The target is the DUF86 domain-containing protein from Thermocrinis, or possibly one domain of it.

Target sequence: MSKKRKDWRLYLLDMLECIKRIENYVEGLSYEQFLMDDKTKDAVVRNIEIIGEAARNIPKEIQTRYSHIPWAEIISTRHVIAHDYFDLDYEIIWSIIVQDIPVLKRELELILKEINNQPSFDL

Starting minibinder sequence: MRLDPSLSPAEKVAEILRVVEEEFPEYVAKLRARLGGRPFNPEKQGPLGAMVLFYVFSQIARMAGEAVREQLKRLLRVYLESLEQ

Predicted complex (target, then binder):
Amino acid sequence: MSKKRKDWRLYLLDMLECIKRIENYVEGLSYEQFLMDDKTKDAVVRNIEIIGEAARNIPKEIQTRYSHIPWAEIISTRHVIAHDYFDLDYEIIWSIIVQDIPVLKRELELILKEINNQPSFDL
Amino acid sequence: MRLDPSLSPAEKVAEILRVVEEEFPEYVAKLRARLGGRPFNPEKQGPLGAMVLFYVFSQIARMAGEAVREQLKRLLRVYLESLEQ
């Protein structure tokens, strides 16, 4: 087996680590406090980019199996951020943080749980 | 426009995307080919609506140019305000 196929599970863990970092960075902040905190805004945006980059390494077969997750949109967040960095709408980024990130965390944890219960679940 | 406050988060995203398809059918057709129609199928909407809108609006604005960006920002505001209720 090539290391790439075994390593795709590590990319799920990378996504979960980035989610944990985002949660830690914004813990206890209101939107207004977040909006005024340029370092936290930059750190959050960077971790959303890394989530997208890690998601790109998830095999298509896995993306198809879990197609309720909008993989293409998640993967593409890196390109949106790179092209629009100085025009980012931090209201939608805040909605990603408070509405989508907790759901994505749960979805990724469920994928890992299912894979760990099926050791032959490889590509 | 205003979103019905009784809509679920997924239904709110679907309604915004329906308006996007009505207003920008040429660009939606290009995105549908790339994304398999998922963002513009109301029965396929899920709970990650902010990420979906973040991507879709950026792509349409890039294809359509700056004039359309203001209209997309208004639709984004409609969605975000509906979440505050």

All structures and binding outcomes here are predicted by computation, and none is measured.

If the binder is given P to H at position 9, it is predicted to bind better. The proline, in helix 1, has no steady contact with the target, whereas the histidine reaches target Q99. Elsewhere, binder F54 picks up target I93, binder A61 meets target F86, and binder K73 forms a salt bridge with target D87, so the benefit may extend beyond the edited site. This variant becomes the working design.

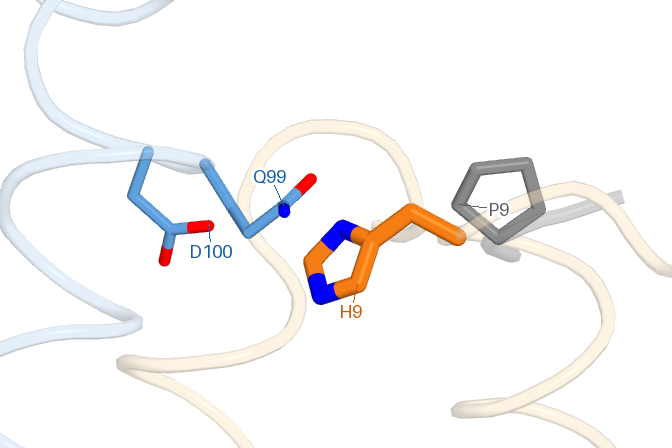
P to H at position 9, with the old side chain in gray, the new one in orange, and target Q99 and D100 in blue. The close-ups each come from a single predicted structure, whose polar contacts are dashed; a bond that most other predictions lack is treated as absent in the text.

On a quick pass, V to A at position 52 seems neutral for predicted binding. The valine in helix 3 rests against target P70 and E73, while the shorter alanine only grazes E73. Binder R38 gains a salt bridge with target E73, which may offset the lost packing. The working design keeps its valine.

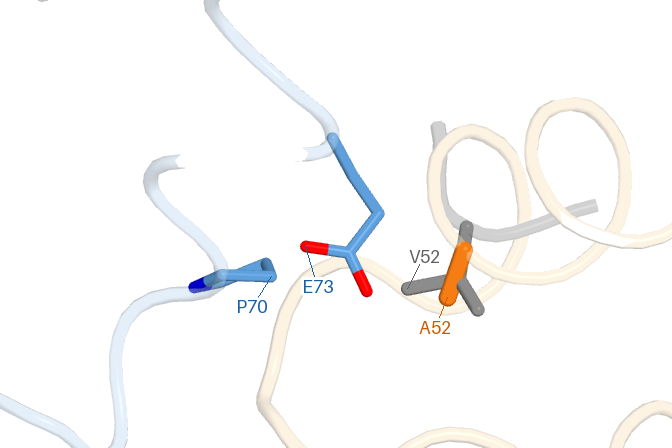
V to A at position 52, beside target P70 and E73.

With V to E at position 52 and L to Y at position 80, the binder is expected to underperform the working design. Both new residues keep the old partners: target P70 and E73 for position 52, and target E91 for position 80. An acid beside E73 could be repelled, or the tyrosine could be too bulky, but this variant cannot separate the two. Neither edit is kept.

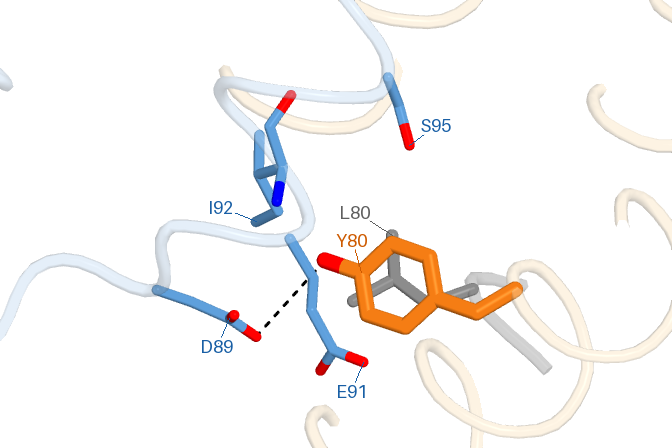
L to Y at position 80, near target D89, E91, I92 and S95.

Given Q to L at position 45, the binder will likely bind worse in the model. The loop glutamine lies against target H68 and P70, but leucine only brushes H68. Binder M51 also loses target I74, suggesting that the branched, nonpolar replacement unsettles neighboring packing. Glutamine stays.

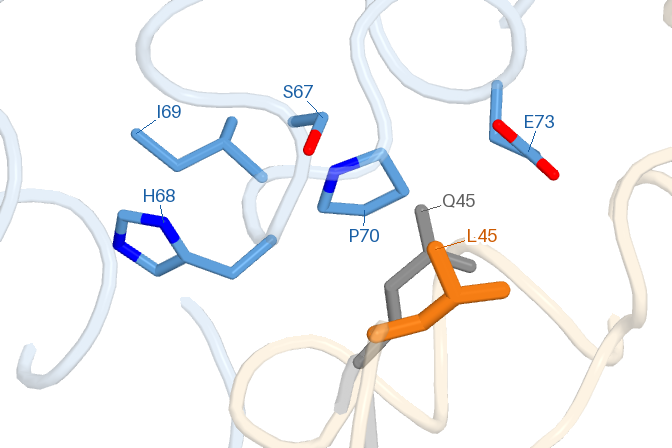
Q to L at position 45, near target H68, P70 and E73.

At first look, Y to L at position 79 hurts predicted binding badly. The tyrosine in helix 4 sits against target S95, which leucine hardly reaches, and binder K44 and Q45 lose their hold on target H68. The ring's reach may help seat the binder, though these small changes do not fully explain so large a drop. The edit is rejected.

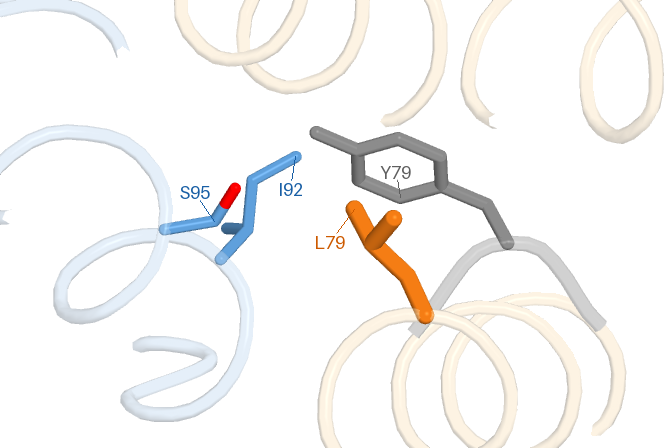
Y to L at position 79, beside target I92 and S95.

As long as F to Y at position 40 is included, the binder is predicted to trail the working design. Either ring in this loop makes only glancing contact with target E73, and binder Y79 even gains a hydrogen bond to target S95. The contacts do not explain the loss, and phenylalanine remains.

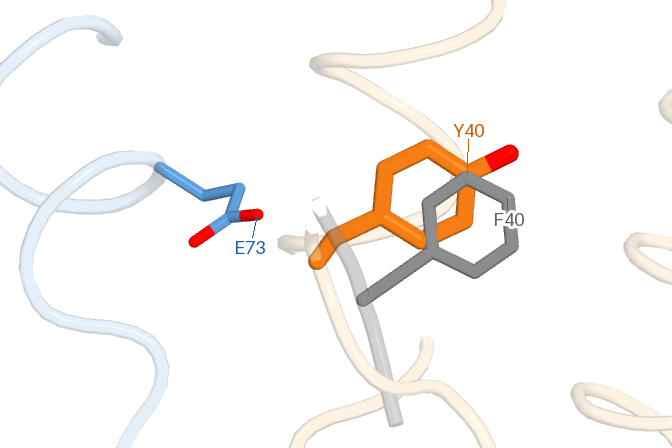
F to Y at position 40, near target E73.

If the binder takes A to V at position 50 and F to G at position 54, it is expected to bind better. Valine keeps the alanine's packing on target S95 and I96 and its backbone hydrogen bond to D100, and adds contact with Q99 and D100. Glycine gives up the phenylalanine's packing on target V80, I81, I92, I93 and I96. The binder shifts, bringing its Y55 onto target H79 and V80. Fuller packing at 50, relief from a bulky ring at 54, or both could be responsible. Both edits enter the working design.

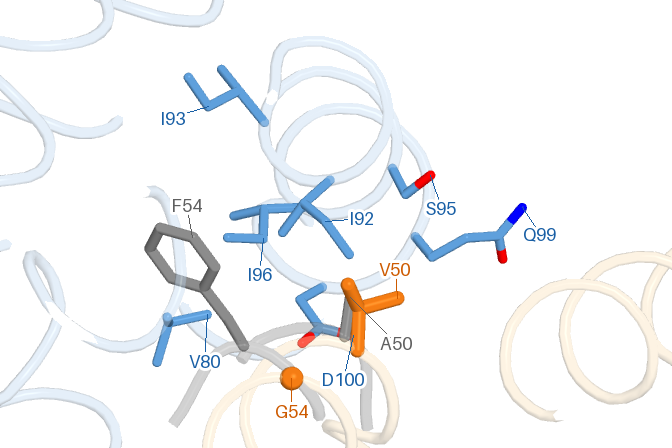
A to V at position 50 and F to G at position 54, with target V80, I92, S95, I96, Q99 and D100.

A quick check of G to I at position 54 points to stronger predicted binding. Glycine scarcely meets target H79 and V80, while isoleucine settles against V80, Y85 and I92. The binder shifts again, giving up its Y55 contacts with target H79 and V80 but bringing its P47 onto target P70 and its L48 onto target I74. A medium-sized hydrophobic side chain appears to suit this nonpolar patch, and it probably steadies helix 3 better than glycine. The edit is carried forward.

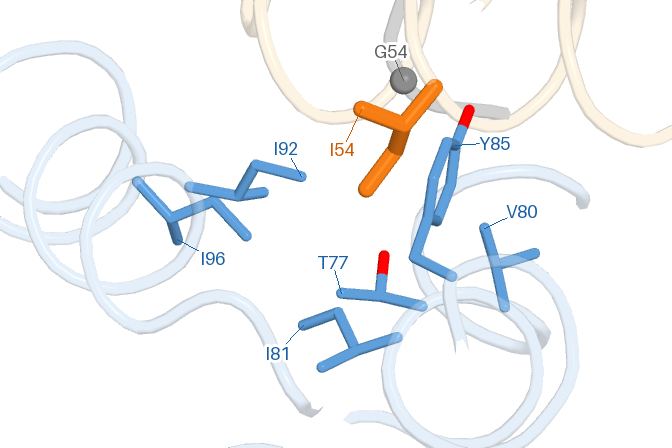
G to I at position 54, among target V80, Y85, I92 and I96.

With R to H at position 62 in place, the binder is expected to track the working design closely. Arginine hydrogen bonds to target H79 and forms a salt bridge with D84, whereas histidine makes only a hydrogen bond to D84. The salt bridge seems to add little, as is common where water competes for charges. The working design is unchanged.

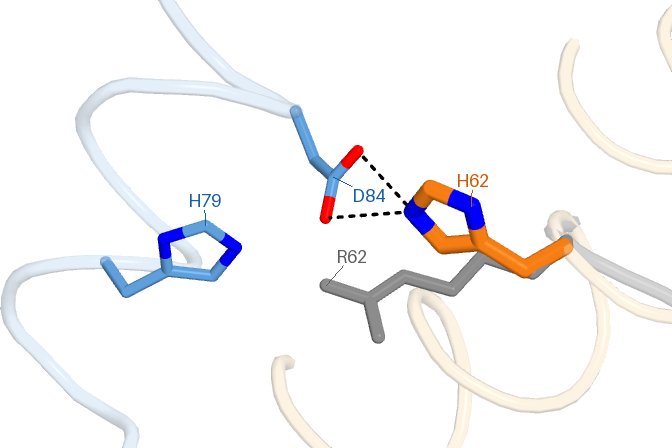
R to H at position 62, beside target H79 and D84.

Give the binder R to D at position 62 and R to A at position 77, and it is predicted to bind no differently. Aspartate trades the links to target H79 and D84 for packing and a hydrogen bond with Y85. Alanine loses the salt bridge to target E91, while binder L76 gains target L88. Either these salt bridges matter little or the new contacts compensate. Neither edit is adopted.

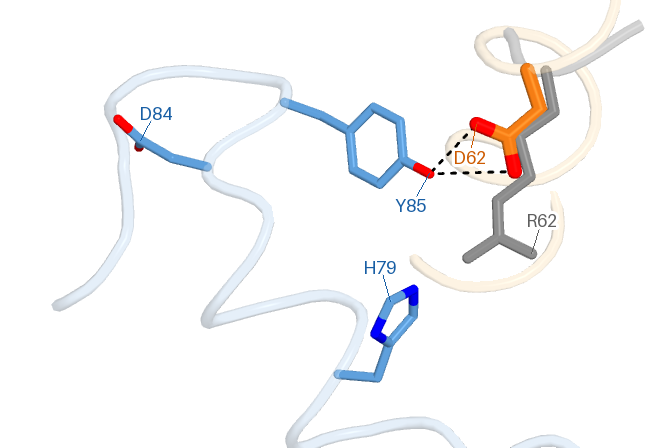
R to D at position 62, near target H79, D84 and Y85.

Taken alone, L to Y at position 80 seems to hurt predicted binding. Tyrosine keeps the leucine's contact with target E91 and adds I92, but binder R38 loses target P70. The ring may fit poorly here despite touching more of the target. It could also account for the earlier paired loss, although the working design has since changed. Leucine stays.

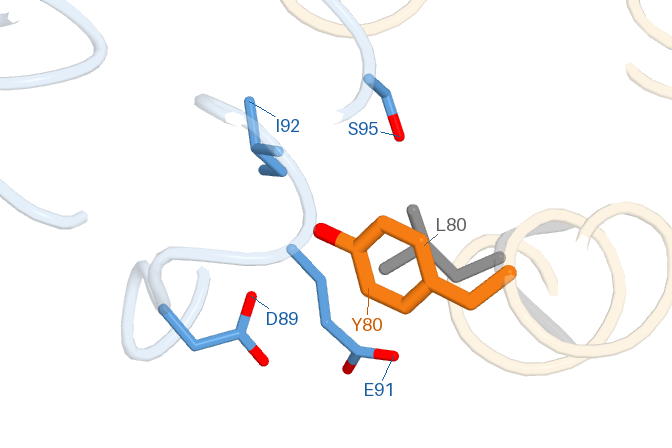
L to Y at position 80, with target D89, E91, I92 and S95.

As long as it carries Y to G at position 55 and L to I at position 80, the binder is expected to fall far below the working design. Glycine removes the ring lying on target E73 and S76, and isoleucine contacts target I92 and S95 instead of E91. Binder H9 and R38 lose target contacts too. Lost packing and a more flexible helix 3 are plausible causes, but the blame cannot be assigned to one edit. Both are discarded.

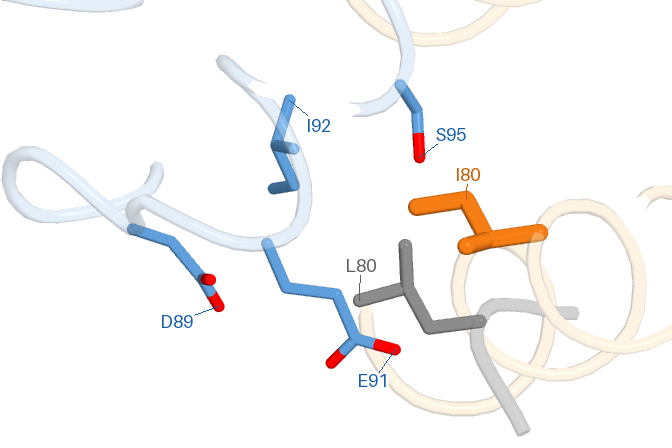
L to I at position 80, near target E91, I92 and S95.

If the binder receives G to E at position 46 and L to D at position 48, it is predicted to bind far worse. The glycine only skims target H68, but the leucine nestles among target P70, I74, D100, V103 and L104. The variant cannot be placed reliably on the target, so its contacts are unknown. A charge in that largely hydrophobic site, next to acidic D100, is probably costly, and losing glycine may also strain the loop. Neither edit survives.

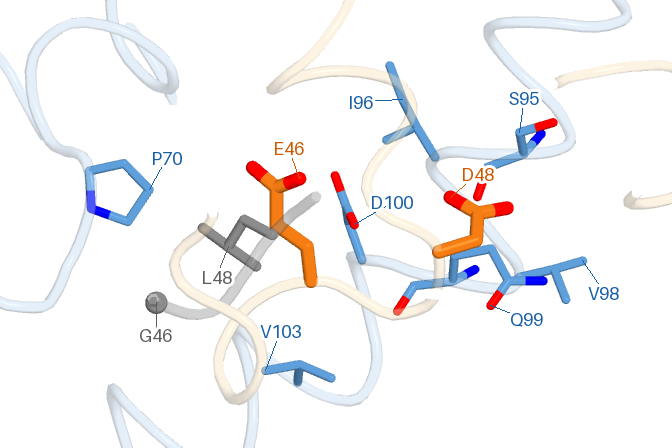
L to D at position 48 and G to E at position 46, laid onto the working design's pose near target P70, D100 and V103.

A quick pass on P to K at position 47 with I to P at position 54 shows a large loss in predicted binding. The loop proline contacts target H68, P70, V103 and E107, of which lysine keeps only H68. At 54, proline holds target I92 and gains I96 but loses V80 and Y85. The binder shifts, pulling its L48 off target P70 and I74. Proline can distort a helix and lysine can loosen a loop, so either may contribute. Both are rejected.

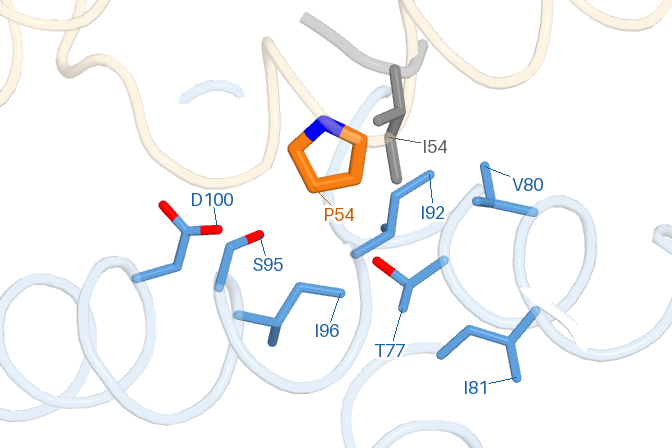
I to P at position 54, among target V80, I92 and I96.

With I to T at position 54, the binder is expected to underperform the working design. Threonine retains target I92 but loses V80 and Y85. It branches like isoleucine but is smaller and polar, so it probably fills this hydrophobic patch less well. Isoleucine is retained.

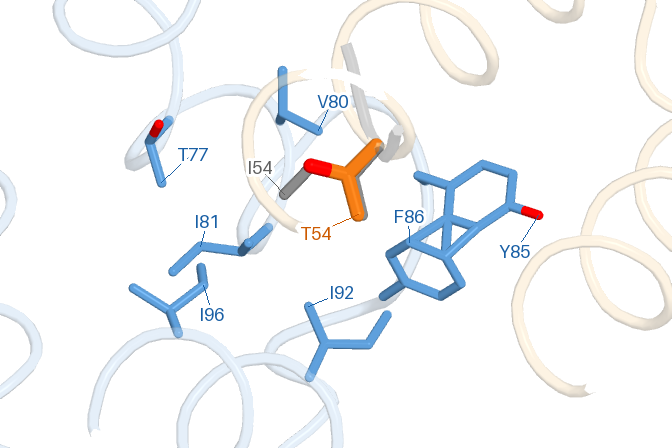
I to T at position 54, near target V80, Y85 and I92.

Given F to G at position 57, the binder will likely bind about the same in the model. Both residues sit at the limit of contact with target Y85, so the ring in helix 3 seems to offer the interface little. The working design stays as it is.

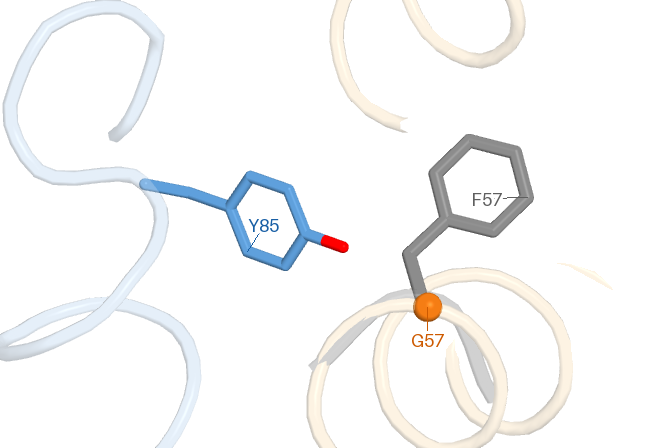
F to G at position 57, near target Y85.

On first inspection, M to F at position 51 weakens predicted binding. Phenylalanine keeps the methionine's packing on target I74, I96 and D100 and the backbone hydrogen bond to D100, and adds T77. However, binder P47 and R38 lose target P70, and binder L48 loses target I74. The rigid ring may displace the neighboring loop where flexible methionine fits. Methionine stays.

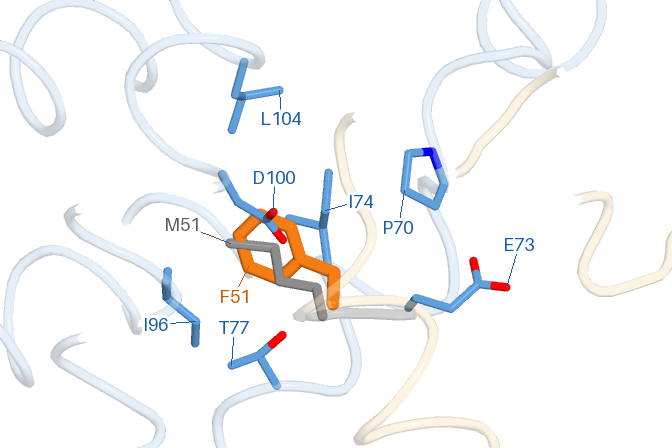
M to F at position 51, among target I74, T77, I96 and D100.

As long as V to R at position 52 is the only edit, predicted binding stays close to that of the working design. Arginine lies on target P70 and E73 as valine does, with no salt bridge to E73. Together with the alanine result, this suggests a site tolerant of different sizes. The edit is not adopted.

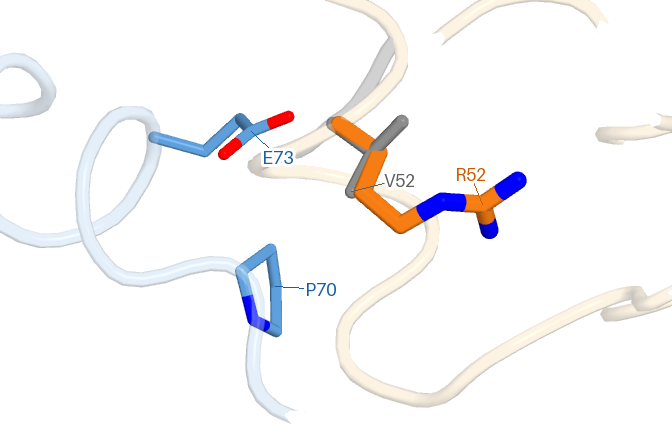
V to R at position 52, beside target P70 and E73.

If the binder is given L to H at position 48, it is predicted to bind worse. Histidine keeps target P70, V103 and L104 but loses I74 and D100, and binder R62 loses its hydrogen bond to target H79. A flat, polar ring seems to match this hydrophobic site less well than leucine, which is kept.

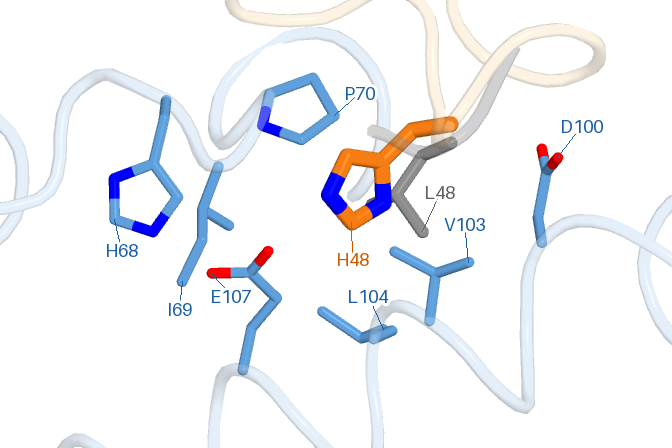
L to H at position 48, near target P70, D100, V103 and L104.

The best design overall carries P to H at position 9, A to V at position 50 and F to I at position 54, the last reached by way of glycine. It is predicted to bind far better than the starting design, with a confidently modelled interface.

Final sequence: MRLDPSLSHAEKVAEILRVVEEEFPEYVAKLRARLGGRPFNPEKQGPLGVMVLIYVFSQIARMAGEAVREQLKRLLRVYLESLEQ

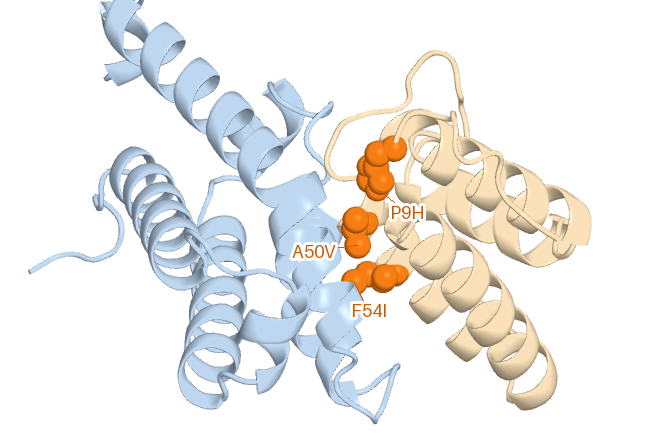
The final complex, with the target in pale blue, the binder in pale orange, and side chains that differ from the start as orange spheres.

For this target, the predictions favor a compact hydrophobic contact built from the start of helix 3 and the loop before it. Binder L48 sits among target P70, I74, V103 and L104, flexible M51 lies on target I74 and I96, and I54 covers target V80, Y85 and I92. The backbones of binder G49, V50 and M51 hydrogen bond to target D100, and binder H9 reaches target Q99. Binder P47, V50 and Y55 add packing that looks worth preserving, though they were only edited in pairs. Leucine is favored over tyrosine at binder position 80, and on the earlier working design the predictions preferred F40, Q45 and Y79 to their replacements.

Binder positions 52, 57 and 62 tolerate change, and the salt bridges from binder R62 and R77 appear replaceable. The predictions disfavor polar side chains at 48 and 54 and aromatic rings at 51 and 80. With less certainty, they also argue against acids at 46 and 48, proline at 54 and glycine at 55.